Researcher: The target is a tail assembly chaperone, possibly just one domain of it: MSLFDQFETNAEKEAEGVEVQYAPNKDGTVPTFILSRMGKANKKYSKALDKASKPYARQLQLGTLAEETAENLFMGVFVKTVLKGWKNVRGRDGKDLPFTPENAMLVLKALPDLYDDLQDKARSAALFREEANEADAGKLTEVLAYLFDLAPVQNNVAKQMLRAGVELPETFANAPELRPGLQLYIEAFFELDSERTHNETLNPIPSSKIREYARDYELDEEQSEDLLYFIRILDGEHLKRLGKRLKDKMKHGPNTKRPSKPPRQSRR

The starting design is a minibinder of 80 residues: SLLLDITFIVNRIEFLFKKLEKGGPPSRQAIELNDELIELYRKHREKLSPEIKEQIRETSRKVNIQLPEGMRERRRRARR

Where do they meet?

Modeller: Every structure and outcome here is a computational prediction, not an assay result. The binder's first helix lies across a mostly helical site. Its L3, L4, I6, T7, F8 and V10 cover a patch that includes target Y45, L49, L60 and F74. Binder N11 and F15 meet target R123, while binder D5 and K18 form salt bridges with target K40 and D116, respectively. Binder S49, E51 and I52 rest against target L62 and G63.

Researcher: How does the F17R mutant fare?

Modeller: Binder F17, in helix 1, has no stable contact with the target. The mutation is predicted to be beneficial, and this mutant becomes the working design. The pose shifts, the arginine grazes target E67, and binder K18 gains a salt bridge to target E71. A positive charge probably suits this acidic stretch.

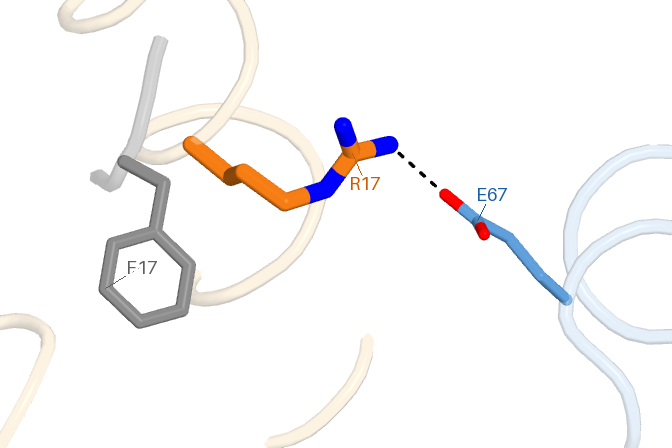
Binder mutation F17R beside target E67, with the old side chain gray, the new one orange and the target residue blue. These views use one predicted model apiece and draw its polar contacts as dashes; some don't hold up in repeat predictions, and the text doesn't count them.

Researcher: What about R17Y with A78W?

Modeller: Binder R17 has that light contact with target E67, and binder A78, in helix 4, has no regular partner. Predicted affinity falls sharply, so the working design stands. No reliable pose emerges, leaving no contacts to explain the fall, and either mutation could be responsible.

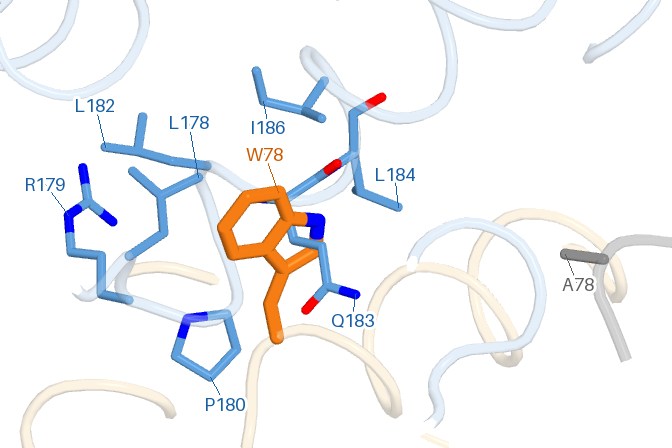
Binder mutation A78W, with the mutant overlaid on the earlier pose, near target L178, P180, L184 and I186.

Researcher: And E14I together with E51K?

Modeller: Binder E14, in helix 1, sits near the like charge of target E67, and binder E51, in helix 3, rests on target G63. The modelled interface improves greatly, and both mutations are carried forward. I14 packs against target E67 and E71, while K51 only brushes target L62, G63 and T64. Replacing charge repulsion with packing against the glutamates' carbon chains is a plausible reason, though this pairing does not separate the two mutations.

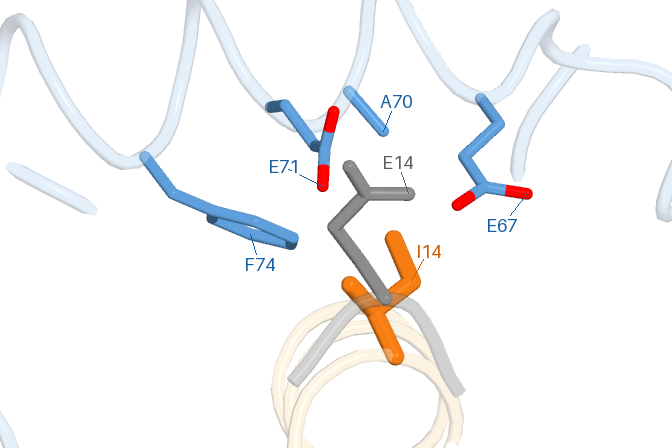
Binder mutation E14I among target E67, A70, E71 and F74.

Researcher: What does M71L do?

Modeller: Binder M71, in helix 4, leans on target Y217, outside the main site. The mutation is predicted to be neutral and is not kept. The leucine meets target L184 instead, apparently trading one peripheral hydrophobic contact for another.

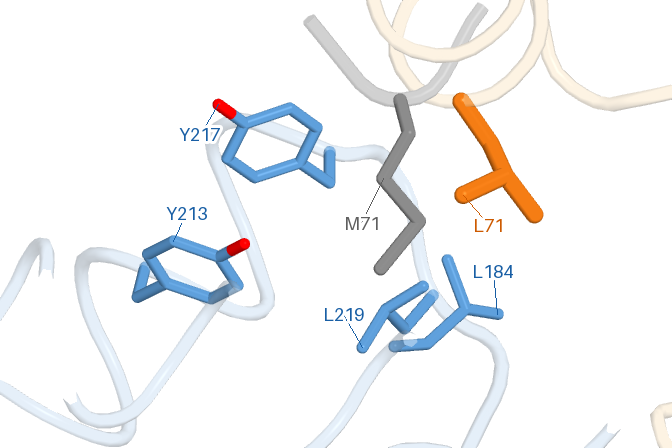
Binder mutation M71L with target L184, Y213, Y217 and L219.

Researcher: How about I52W plus R75Y?

Modeller: Binder I52, in helix 3, lies against target G63, and binder R75, in helix 4, makes a salt bridge with target E187. The pair is predicted to weaken binding, so neither is adopted. W52 contacts target L60 and G63 and hydrogen-bonds to the L60 backbone, while Y75 finds no lasting partner. In the shifted pose, binder K51 gains a hydrogen bond to the target G63 backbone, but binder V10 loses target L60 and binder S49 loses target L62. The bulky ring may displace its neighbours, or the lost salt bridge may matter.

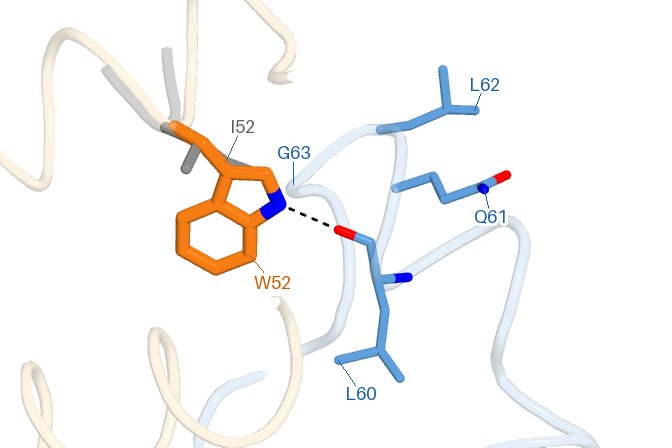
Binder mutation I52W beside target L60, Q61, L62 and G63, with the old binder overlaid on the new pose.

Researcher: What happens with R12L?

Modeller: Binder R12, in helix 1, lies near target R123 in the starting design but holds no consistent contact in the working design. Predicted affinity rises, and the mutation is retained. The leucine lightly touches target R123, and binder F8 gains contact with target S46. With so little new packing, the benefit may come from removing a positive charge near another.

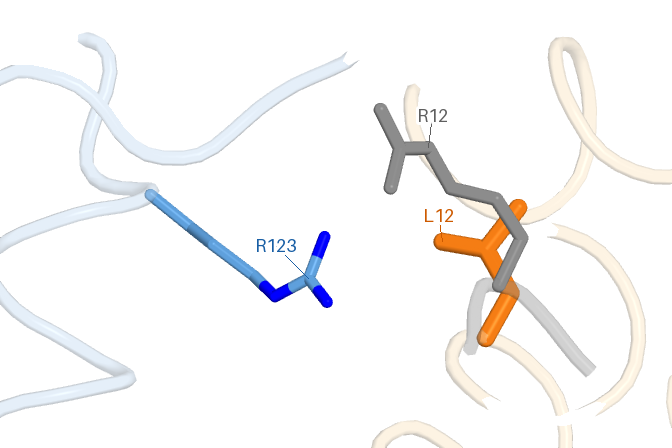
Binder mutation R12L next to target R123.

Researcher: And E32M with L33P, in helix 2?

Modeller: Binder E32 and L33 make glancing contacts with target A125 and R123, respectively. The modelled interface deteriorates, and the pair is dropped. Neither new residue engages the target, and the pose moves. Binder K22 gains a salt bridge to target D116, but binder Q29 loses its hydrogen bond to the target D120 backbone. Proline lacks the amide hydrogen that helical bonding needs and may distort helix 2, although E32M could contribute.

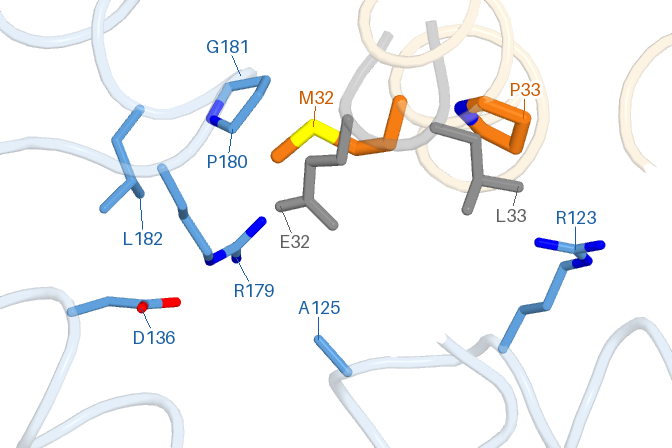
Binder mutations E32M and L33P, with target residues including R123, A125 and D136.

Researcher: What is the prediction for F8I?

Modeller: Binder F8, in helix 1, nestles among target K40, Y45, S46 and L49. Predicted affinity is about the same, and the working design keeps F8. Of those partners, the isoleucine retains only K40. The contacts do not explain why that loss is tolerated, but the aromatic ring appears dispensable.

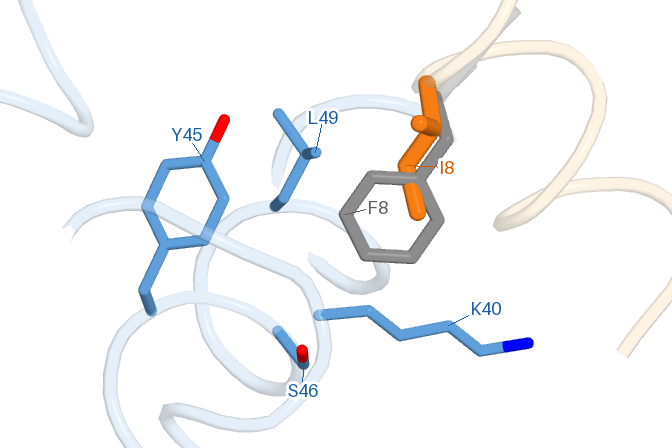
Binder mutation F8I among target K40, Y45, S46 and L49.

Researcher: How does L40F compare?

Modeller: Binder L40, in helix 2, just reaches the target's K40. The mutation is predicted to be neutral and is left out. The phenylalanine makes no persistent contact. Elsewhere, binder T7 gains target L60 and binder Q55 bonds to the target G63 backbone, while binder L3 loses target K54. These changes may roughly cancel.

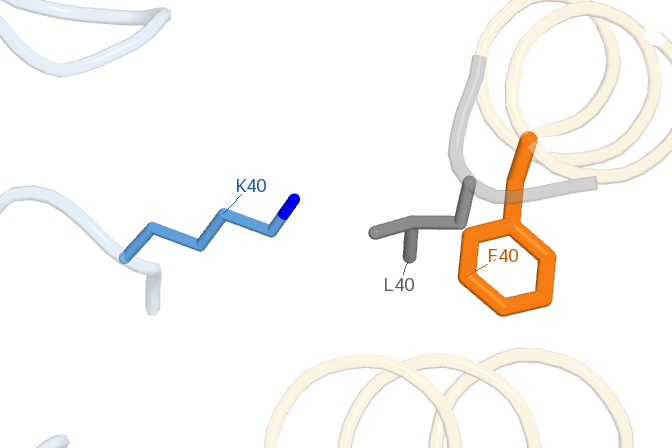
Binder mutation L40F near target K40.

Researcher: And R72N?

Modeller: Binder R72, in helix 4, has no settled partner on the target. Expected affinity is essentially unchanged, so R72 stays. The asparagine has no partner either, which suggests this position contributes little to the interface.

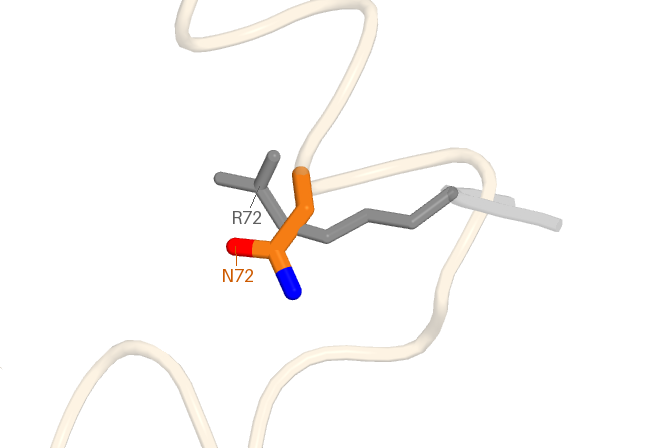
Binder mutation R72N, with the old binder overlaid on the new pose and no target residue close enough to draw.

Researcher: What about combining L40I and M71Q?

Modeller: Binder L40 skims target K40, while binder M71 has no stable contact in the current working design. The combination is predicted to be neutral, and neither mutation is kept. I40 does not engage the target. Q71 hydrogen-bonds to target Q223 and the backbones of Y217 and E218, and lies against L219. Contacts this far from the main site seem to add little.

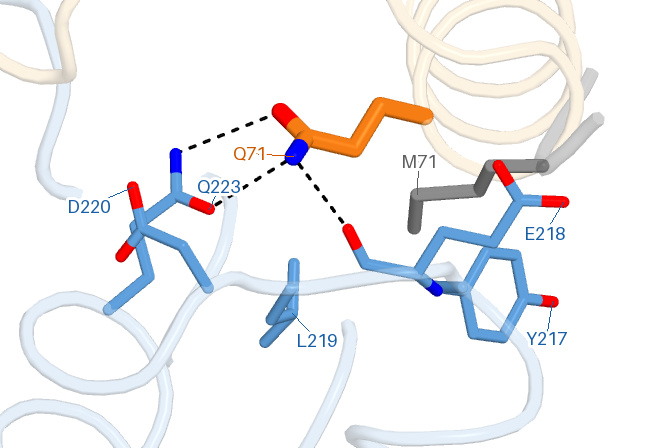
Binder mutation M71Q with target Y217, E218, L219 and Q223, the old binder overlaid on the new pose.

Researcher: How do S1T and I52E fare together?

Modeller: Binder S1, at the N-terminus, brushes target D50, and binder I52 sits on target G63. This mutant is predicted to be strongly deleterious and is set aside. Both new residues keep those contacts, but binder S49 loses a hydrogen bond to the target Q61 backbone. A carboxylate is costly to shield from water and may fit poorly where isoleucine packs, though an effect of S1T cannot be excluded.

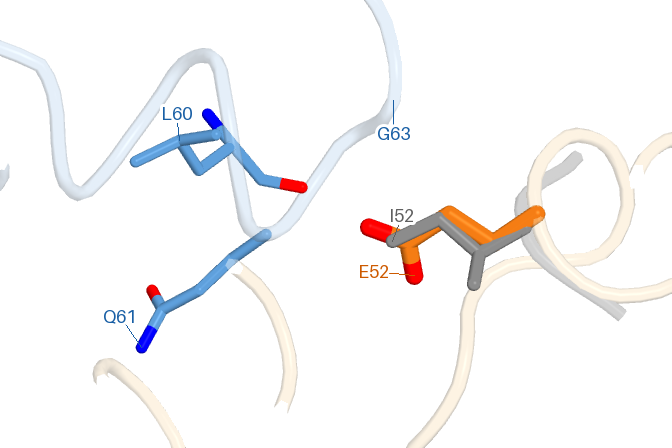
Binder mutation I52E beside target L60, Q61 and G63.

Researcher: What does K51T do?

Modeller: Binder K51 lightly contacts target L62, G63 and T64. Predicted affinity holds about level, so the lysine remains. The threonine settles against target G63. A positive charge seems unnecessary here, which points to E14I as the likelier source of the earlier gain, although removing E51 may also help.

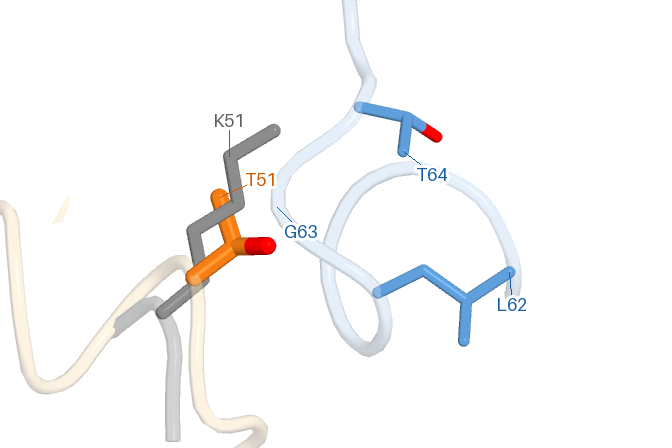
Binder mutation K51T with target L62, G63 and T64.

Researcher: And F8E with R74Y?

Modeller: Binder F8 contacts target K40, Y45, S46 and L49, while binder R74, in helix 4, has no regular partner. The pair is expected to reduce affinity and is not adopted. E8 exchanges that packing for a hydrogen bond to target Y45. Y74 lies among target L184, Y213, Y217 and L219, and binder R28 and E39 gain outlying contacts. At the main site, however, binder N11 loses its hydrogen bond to target R123, and binder R17 loses the salt bridge it now makes with target E67. Since isoleucine is tolerated at position 8, the trouble may be charge on a hydrophobic patch, but R74Y could share the blame.

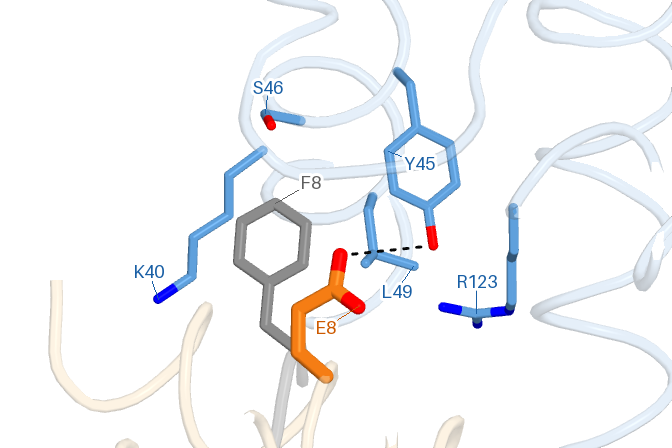
Binder mutation F8E with target K40, Y45, S46, L49 and R123.

Researcher: Which design ranks highest overall?

Modeller: The working design carrying R12L, E14I, F17R and E51K, whose predicted affinity is far above the starting design's: SLLLDITFIVNLIIFLRKKLEKGGPPSRQAIELNDELIELYRKHREKLSPKIKEQIRETSRKVNIQLPEGMRERRRRARR

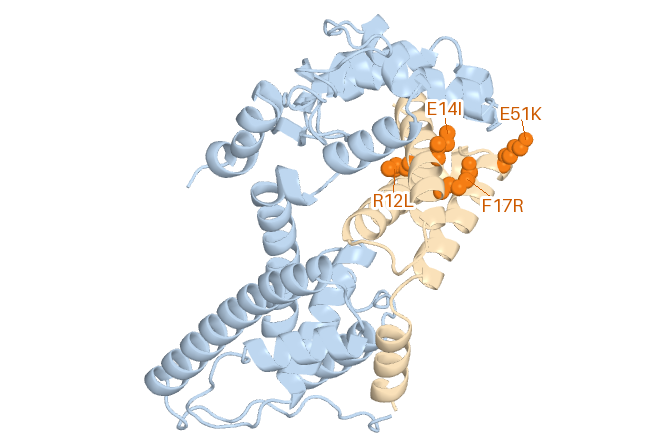
The whole final complex, with the target pale blue, the binder pale orange and the side chains that differ from the start as orange spheres.

Researcher: So what does this target want from a binder?

Modeller: The predictions favor an interface carried by helix 1, with largely hydrophobic side chains at binder positions 3, 4, 6, 7, 8 and 10 covering target Y45, L49, L60 and F74, and with binder N11 and F15 meeting target R123. Position 8 accepts phenylalanine or isoleucine. Around that core, they favor aliphatic residues at 12 and 14, an acid at 5 facing target K40, and positive charges at 17, 18 and 19 facing target E67, E71, D116 and D120. Near target Q61 to G63, they favor the hydrogen bonds of binder S49 and a medium-sized hydrophobic residue at 52, while position 51 is more tolerant.

They disfavor like charges beside target E67 or R123. On the less certain evidence of paired mutations, they also disfavor acids at binder positions 8 and 52, tryptophan at 52 and proline within helix 2. Extra contacts from helix 4 bring no predicted gain in these mutants.